# Fitting an antibody to a helical patch on EthD

How does an antibody grip a surface that offers so little to hold? This site on the ethyl tert-butyl ether degradation protein EthD, from Actinomycetes, is largely helical and rich in alanine. A binder has to cover those small nonpolar side chains while accommodating the acids and amides among them.

The target sequence: MTKLVVLYGNPTHPTEFDDYFIKTHLPLVERMPRVRGVDHGHVRSLDGSAPPYFLSVQVVFDSLDDLEAATASAEGQAAAADVANFATGGATIFVQDASPKGTTR

The starting antibody Fv: VH: EVKLVESGEGLVKPGGSLKLSCAASGFTFSNFFMSWVRQTPEKRLDWVAYISFYGSKKYYADTVKGRFTISRDNARNTLYLQMSSLKSEDTAMYYCTRSPWISLNDDREVWGTGTTVTVSS VL: DIVMTQSQKFMSTSVGDRVSVTCKASQNVDEAVAWYQQKSGQSPKVVIYSATKRASGVPDRFTGSGSGTDFTLTISNVQSEDLAEYFCHQRYDFPYTFGGGTKLEIK

Here is the predicted structure of the unmutated complex.
């Protein structure tokens, strides 16, 4: 399992961020080919301090090849372009490789 | 500092071959799609090829398909363009570019300084 | 292929003026258009992305507009350092394509 991970920074207007993400952005992400699932959730610090991020998103793929096909597709490019419409706190994006242990390799 | 430096310039005859390299530094290379773009002597910009993060997807302009191969070595932070069956219309300045997948920071698109390929008889 | 047409190959203007460079796509490209500036002897540099968004470090006098098929780069209060060639570029669909360029001269 390979994941495209997106960590959104704290937005200017959290309620508008959440509404846009659910209603507009998430459907664009789900149109991407080969998406196995999309996990997302707000974050909080274990020590009660202000967290460095607002929302964690993992787009799950069966393989790196599937992730690359999805991100290169027109649907993937549309999803990537849409991030600028709501991510006022920025976005950090990276690939999480499959674990060497306990994976279906 | 983000840097892209191309190398492999050359003068070749029609039908010849040449391999271009692009050394990347100052960023996590495997997080970016990479491209080759060329500028003809007439100053026209032509996209040449595009490669995904780990190279499983490669895209080519029709004019170079079957003759050029884009590749990358993420362990060495290097992008390549293998050119074969070169034609005079392939004469250009070749640029390596870093393409942001996400458009939040399009100033993150970076162009190298370019390397010259000349194809003449 | 999506053809990007810049009908103005050459434009002449004066410092302080307002100039608009136009670009027409042969089909809908949504907002997936960037504008590049290329000064003599340099590689191209992005100035506008996603049709309307200014790249970091680009002066406020540069603005982009348009969606779909018709796009405009506007430079207000033109400065002498704005002497360059300007290209539009679509990244909506492969193959990605560029306009033919518009060369801006400052009198």
């Amino acid at each position: 399992m390979t994941k495209l991970v997106v960590l959104y920074g704290n937005p200017t207007h959290p309620t508008e961020f959440d509404d846009y993400f659910i209603k507009t952005h998430l459907p664009l992400v789900e149109r991407m080919p080969r998406v196995r699932g999309v996990d997302h959730g707000h974050v909080r610090s274990l020590d009660g301090s202000a967290p460095p991020y607002f929302l964690s998103v993992q787009v799950v793929f069966d393989s790196l090849d599937d992730l690359e096909a999805a991100t290169a597709s027109a649907e993937g490019q549309a999803a990537a372009a849409d991030v600028a419409n709501f991510a006022t706190g920025g976005a950090t994006i990276f690939v999480q490789d499959a674990s060497p242990k306990g994976t279906t390799r | 500092e983000v840097k892209l430096v191309e190398s492999g310039e050359g003068l070749v005859k029609p039908g010849g071959s040449l391999k271009l390299s692009c050394a990347a530094s100052g960023f996590t290379f495997s997080n970016f799609f990479m491209s080759w773009v060329r500028q003809t002597p007439e100053k026209r910009l032509d996209w040449v090829a595009y490669i995904s993060f780990y190279g499983s997807k490669k895209y080519y302009a029709d004019t170079v398909k079957g003759r050029f191969t884009i590749s990358r070595d993420n362990a060495r932070n290097t992008l390549y363009l293998q050119m074969s069956s070169l034609k005079s219309e392939d004469t250009a300045m070749y640029y390596c570019t870093r393409s942001p997948w996400i458009s939040l920071n399009d100033d993150r698109e970076v162009w190298g300084t370019g390397t010259t390929v000349t194809v003449s008889s | 292929d999506i053809v990007m047409t810049q009908s103005q190959k050459f434009m002449s203007t004066s410092v302080g003026d307002r100039v608009s460079v136009t670009c027409k796509a042969s089909q809908n490209v949504d907002e997936a258009v960037a504008w590049y500036q290329q000064k003599s002897g340099q590689s191209p540099k992005v100035v506008i992305y996603s049709a309307t968004k200014r790249a970091s470090g680009v002066p406020d006098r540069f603005t982009g507009s348009g969606s779909g098929t018709d796009f405009t780069l506007t430079i207000s209060n033109v400065q002498s350092e704005d002497l360059a060639e300007y290209f539009c570029h679509q990244r909506y669909d492969f193959p990605y394509t560029f306009g033919g360029g518009t060369k801006l001269e400052i009198k």

All structures and binding effects here are computed, and nothing has been measured. HC and LC mark the antibody's heavy and light chains, each numbered sequentially; residues without a chain label belong to EthD. Each step is compared with the parent sequence, the best design so far, and its swaps carry forward only if it comes out ahead.

1. What happens when HC Y54F removes a hydroxyl from CDR-H2? Predicted binding holds level. Phenylalanine keeps the packing against Leu64 and Glu68 and the backbone hydrogen bond to Glu68. It loses Val95, and HC Leu104 loses Ala87, apparently at little cost.

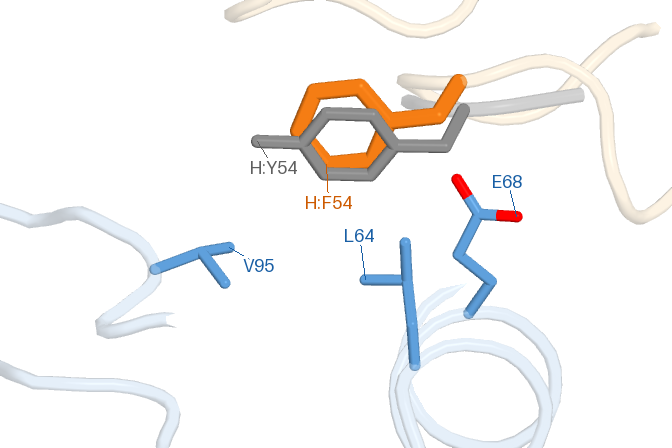
HC Y54F, with the old side chain gray, the new one orange, and target Leu64, Glu68 and Val95 blue. These views use one predicted model apiece and draw its polar contacts as dashes; the description keeps to bonds found in a majority of the models.

2. Does a larger ring in CDR-L3, LC Y96W, make a difference? The prediction is essentially unchanged. Tyrosine hydrogen-bonds to Gln77 whereas tryptophan only grazes it, suggesting that this particular bond is dispensable.

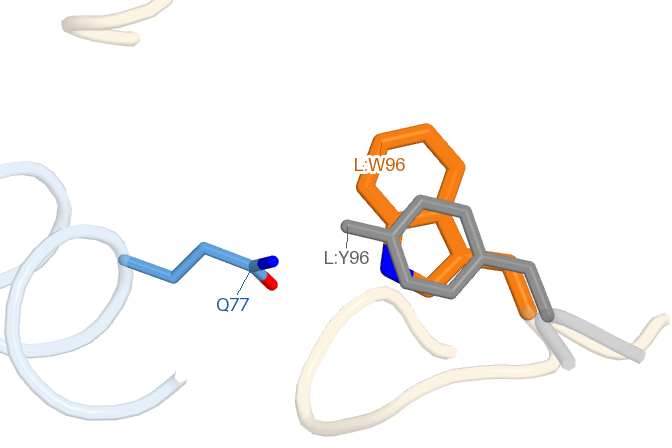
LC Y96W beside target Gln77.

3. How does LC A32L fare in CDR-L1? It comes out ahead in the prediction and joins the parent sequence. Alanine makes no lasting contact, while leucine reaches Gln77, plausibly filling an empty space. Elsewhere, HC Lys57 gains a salt bridge to Asp65, although contacts with Val95 and Ala87 go, as does the HC Gly55 backbone bond to Glu68.

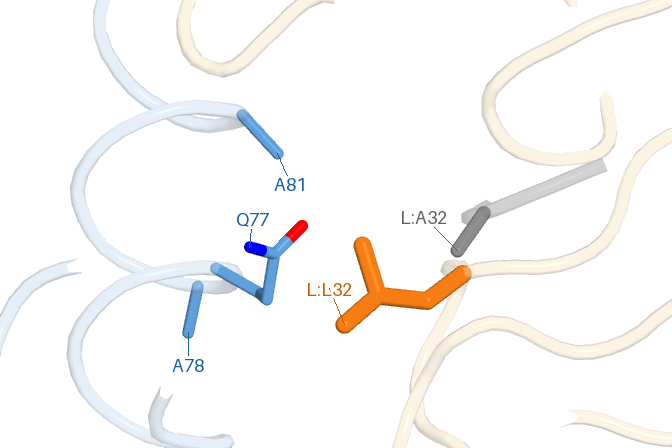
LC A32L with target Gln77, Ala78 and Ala81.

4. What does HC G55P do to CDR-H2? It is predicted to impair binding severely. The glycine only brushes Glu68, yet with proline the antibody cannot be placed reliably. Proline's restricted backbone may disrupt the loop's shape around that acid.

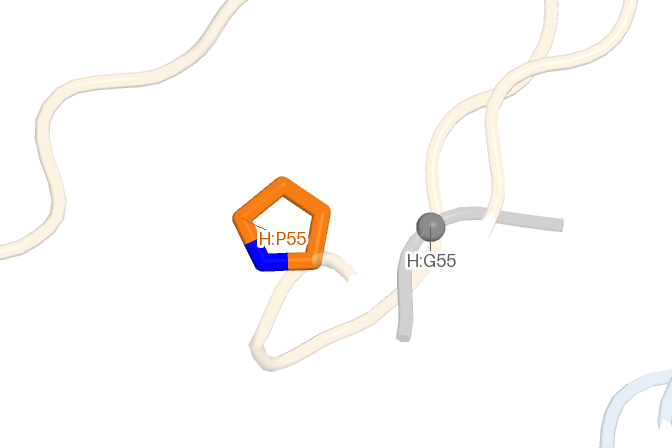
A close-up of HC G55P.

5. And HC S56T, one position along? This swap is predicted to improve binding and is kept. Threonine preserves serine's backbone and side-chain hydrogen bonds to Glu68 and adds packing against Leu64 and Glu68, while HC Tyr54 shifts its packing from Glu68 to Val95. The extra methyl probably tightens the fit without sacrificing the hydroxyl.

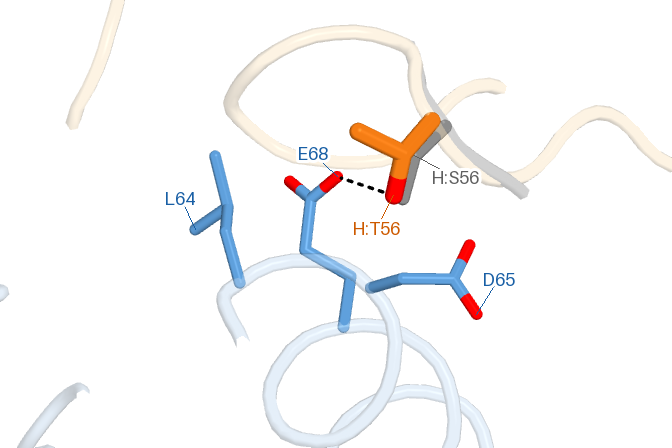
HC S56T with target Leu64, Asp65 and Glu68.

6. Does lengthening an acid in CDR-H3 with HC D107E matter? The prediction hardly moves. Neither aspartate nor glutamate makes a sustained contact with EthD here.

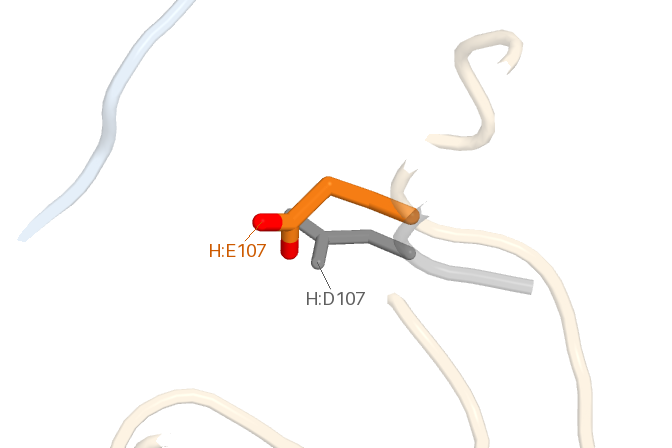
A close-up of HC D107E.

7. What comes of HC Y54P + LC Y49W, pairing CDR-H2 and framework swaps? The pair falls far behind in the prediction. In the parent sequence, HC Tyr54 lies against Leu64 and Val95 and bonds to Glu68 through its backbone, while LC Tyr49 skims Ala84. The variant has no dependable binding geometry. Proline's missing backbone NH is a plausible cause, but neither swap is tested alone.

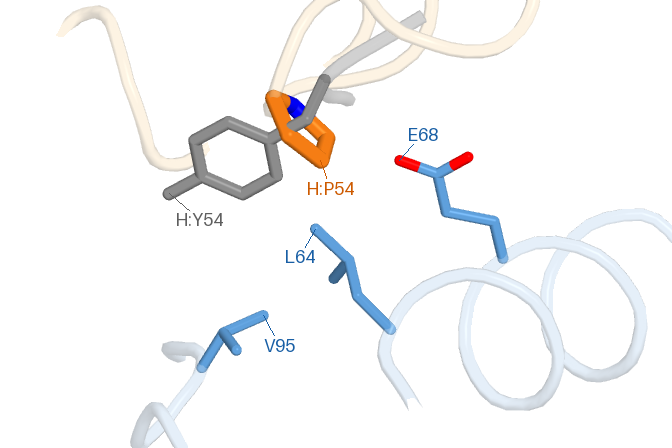
HC Y54P with target Leu64, Glu68 and Val95.

8. How about HC F33W + HC T56S, which enlarges a CDR-H1 ring and restores the serine? Together they are predicted to impair binding greatly. Tryptophan keeps Ala72 but loses Thr71, serine gives up Leu64, and HC Lys57 loses its salt bridge to Asp65. Undoing step 5 probably contributes, though the ring's share is unknown.

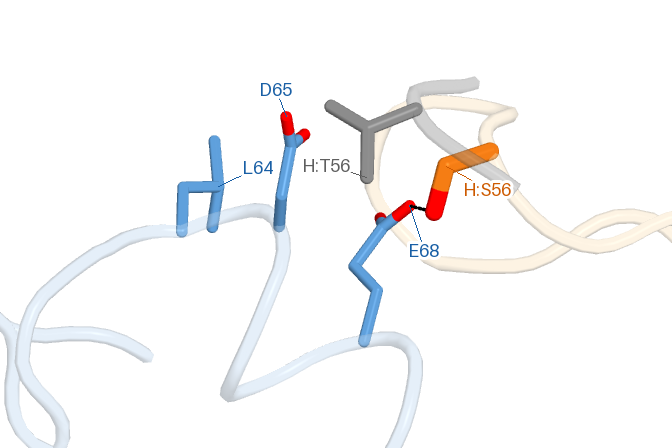
HC T56S beside target Leu64, Asp65 and Glu68.

9. Where does HC W101Y, in CDR-H3, land? It comes out behind in the prediction. Tyrosine still meets Thr71, Gly76, Ala80 and Ile93, but lacks tryptophan's reach to Leu4 and Met32. It keeps the hydrogen bond to the Gly76 backbone and drops the one to Thr71. Its hydroxyl may be a poor match for this largely nonpolar pocket.

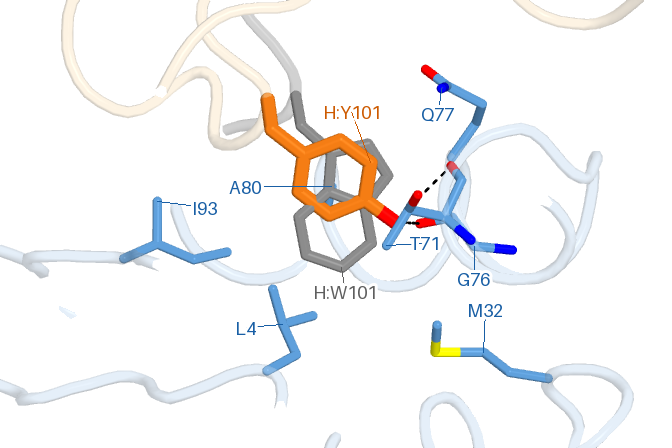
HC W101Y among target Leu4, Met32, Thr71, Gly76, Ala80 and Ile93.

10. What if HC F33Q replaces the CDR-H1 ring with an amide? The prediction puts it ahead, and it enters the parent sequence. Phenylalanine rests on Thr71 and Ala72, whereas glutamine just reaches Gln77. HC Tyr50 takes over from HC Tyr59 against Ala72, HC Tyr54 and HC Thr56 gain packing on Glu68 and Asp65 respectively, and HC Phe53 leaves Leu67. Glutamine's own contacts do not explain the gain; perhaps it lets CDR-H2 settle better.

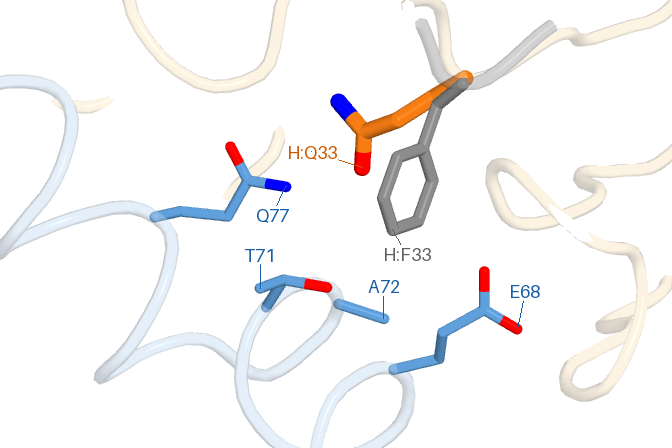
HC F33Q with target Glu68, Thr71, Ala72 and Gln77.

11. What is the effect of HC T56S + HC L104W? The combination is predicted to impair binding. Serine keeps its hydrogen bonds but stops packing against Leu64 and Glu68. In CDR-H3, tryptophan trades leucine's Ala84 contact for a hydrogen bond to the Ala91 backbone. The lost methyl could account for the setback, so tryptophan's own effect remains open.

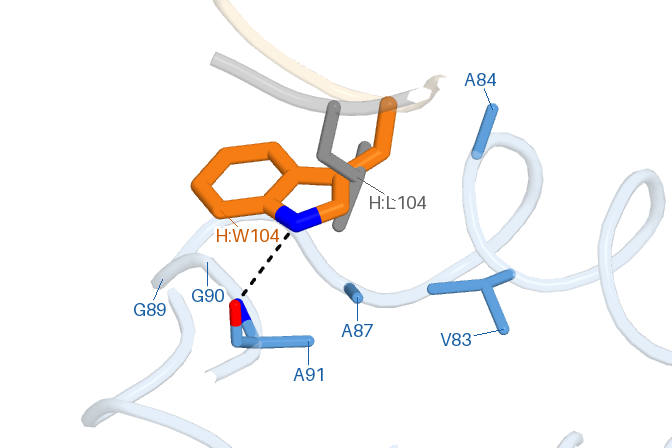
HC L104W near target Val83, Ala84, Gly90 and Ala91.

12. How does CDR-H2 respond to HC Y50T + HC Y54N? This variant ends up far behind in the prediction. Small polar side chains replace one ring covering Ala72 and another covering Leu64 and Glu68, and no trustworthy complex emerges. Lost aromatic packing is a likely cause, at either position or both.

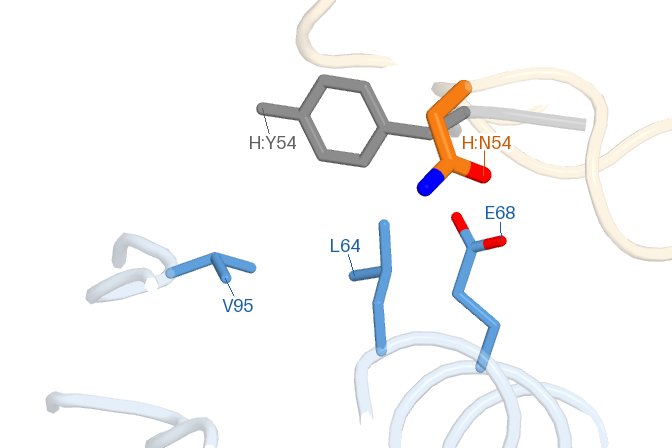
HC Y54N laid onto the earlier design's pose, with target Leu64, Glu68 and Val95.

13. What follows from HC W101F + LC D30E? The pair is predicted to improve binding, and both swaps carry forward. Phenylalanine retains packing on Thr71, Gly76, Ala80 and Ile93, giving up Leu4, Met32 and tryptophan's hydrogen bonds. In CDR-L1, glutamate grazes Ala78 where aspartate had no stable contact. HC Gln33 gains a hydrogen bond to Gln77, although LC Glu31 now sits near the similarly charged Asp82. Set beside step 9, this hints that the pocket prefers phenylalanine to tyrosine, but the credit cannot be divided between the swaps.

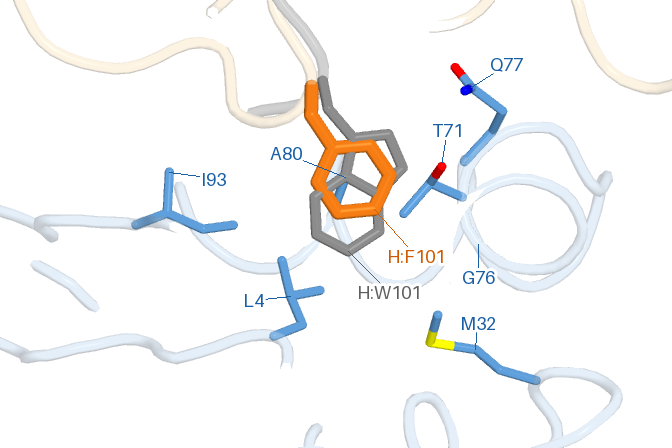
HC W101F among target Leu4, Met32, Thr71, Gly76, Ala80 and Ile93.

14. What does a greasier side chain in CDR-L2, LC S50L, bring? It trails the parent sequence in the prediction. Leucine settles against Ala81, which serine scarcely reaches, and LC Glu31 is no longer close to Asp82. Both changes look helpful, so the contacts leave this result unexplained.

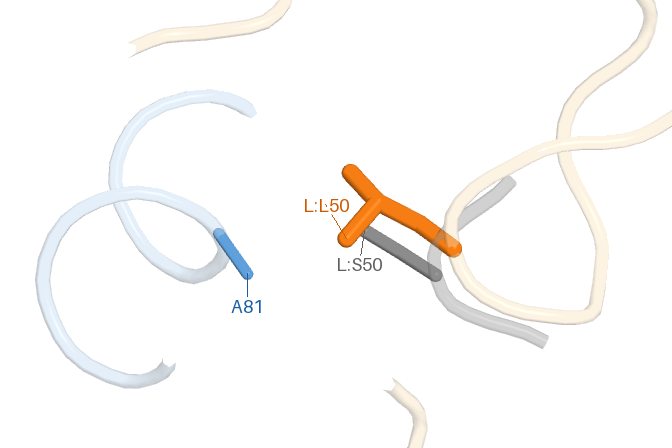
LC S50L beside target Ala81.

15. How does HC S52N play out in CDR-H2? It is predicted to impair binding sharply. Serine nestles against Glu68 and hydrogen-bonds to it, while the asparagine variant yields no convincing placement. An amide can also donate hydrogen bonds, so size or geometry is the likelier problem.

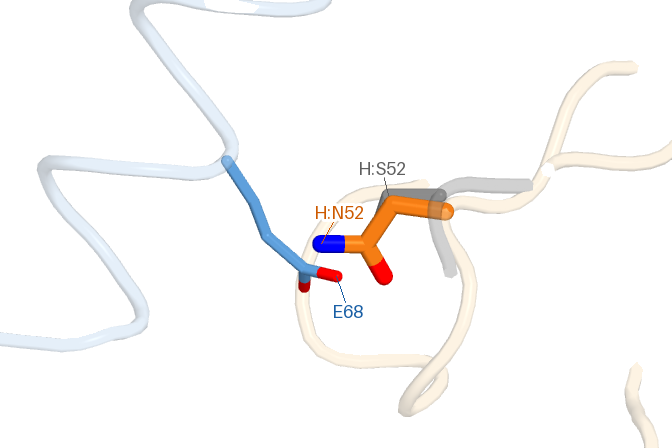
HC S52N laid onto the earlier design's pose, with target Glu68.

16. Does HC L104I + LC A51G shift the balance? The prediction is about even. Isoleucine keeps Ala84 and exchanges Gly90 and Ala91 for Val83 and Ala87, while HC Asn105 gains a hydrogen bond to the Ala91 backbone. The CDR-L2 position has no regular contact before or after. The gains and losses may simply cancel.

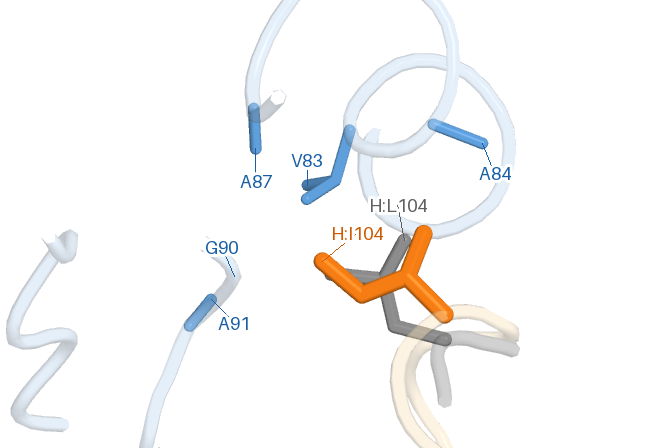
HC L104I with target Val83, Ala84, Ala87, Gly90 and Ala91.

17. What about HC Y54F + HC S99R? Predicted binding stays much the same. Phenylalanine preserves tyrosine's contacts with Leu64 and Glu68. In CDR-H3, arginine replaces an unengaged serine and hydrogen-bonds to Gln77, but HC Gln33 loses its own bond there and HC Phe53 loses Thr71. One partner for Gln77 seems merely to replace another.

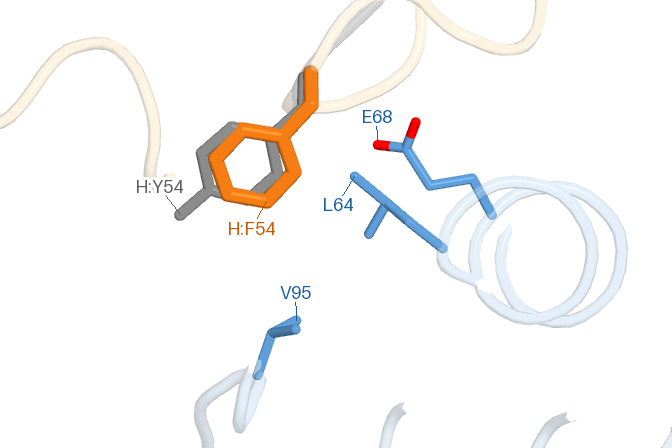
HC Y54F near target Leu64, Glu68 and Val95.

18. How does LC R91N, in CDR-L3, compare? It roughly ties in the prediction, so the parent sequence stands. Asparagine turns arginine's glancing contact with Gln77 into a hydrogen bond, which may only repay the cost of shedding water.

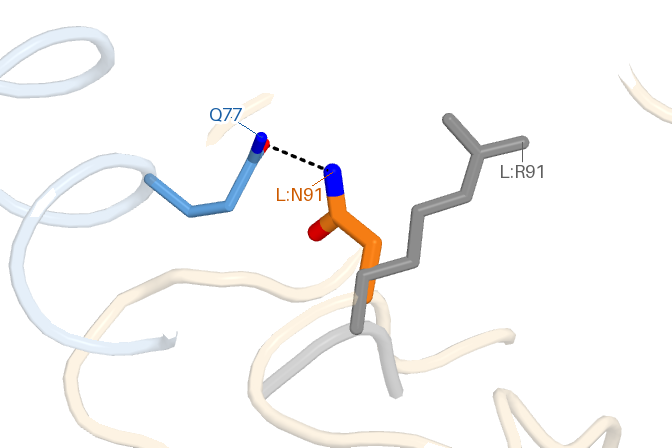
LC R91N beside target Gln77.

The best design overall carries HC F33Q + HC S56T + HC W101F + LC D30E + LC A32L. It comes out far ahead of the starting antibody in the prediction, with a confidently modelled interface.

Its sequence: VH: EVKLVESGEGLVKPGGSLKLSCAASGFTFSNFQMSWVRQTPEKRLDWVAYISFYGTKKYYADTVKGRFTISRDNARNTLYLQMSSLKSEDTAMYYCTRSPFISLNDDREVWGTGTTVTVSS VL: DIVMTQSQKFMSTSVGDRVSVTCKASQNVEELVAWYQQKSGQSPKVVIYSATKRASGVPDRFTGSGSGTDFTLTISNVQSEDLAEYFCHQRYDFPYTFGGGTKLEIK

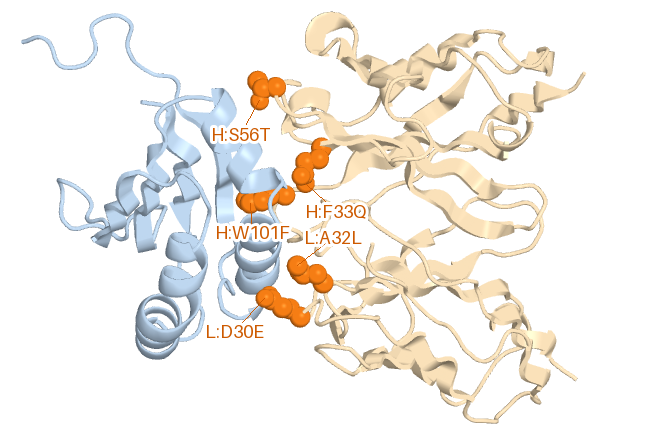
The final complex, with EthD pale blue, the antibody pale orange, and side chains that differ from the start as orange spheres.

What does this target want from a binder? The predictions favor a CDR-H2 that surrounds Glu68 with hydrogen bonds, from the compact hydroxyl side chains of HC Ser52 and HC Thr56 and the backbones of HC Phe53, HC Tyr54 and HC Thr56. Leu64 is covered by the threonine and by either tyrosine or phenylalanine at HC position 54. Alongside, HC Tyr50 covers Ala72 and HC Lys57 pairs with Asp65.

Over the nonpolar surface around Ala80, Val83, Ala84 and Ile93, they favor hydrophobic CDR-H3 side chains: HC Phe101, HC Ile102, and leucine or apparently isoleucine at HC position 104. Gln77 is served by packing from LC Leu32 and a hydrogen bond from HC Gln33, with no evident benefit from other donors.

The predictions argue against proline in the Glu68-binding loop, asparagine at HC position 52, stripping the rings from HC positions 50 and 54 together, tyrosine at HC position 101 and leucine at LC position 50. A new contact alone does not guarantee better predicted binding.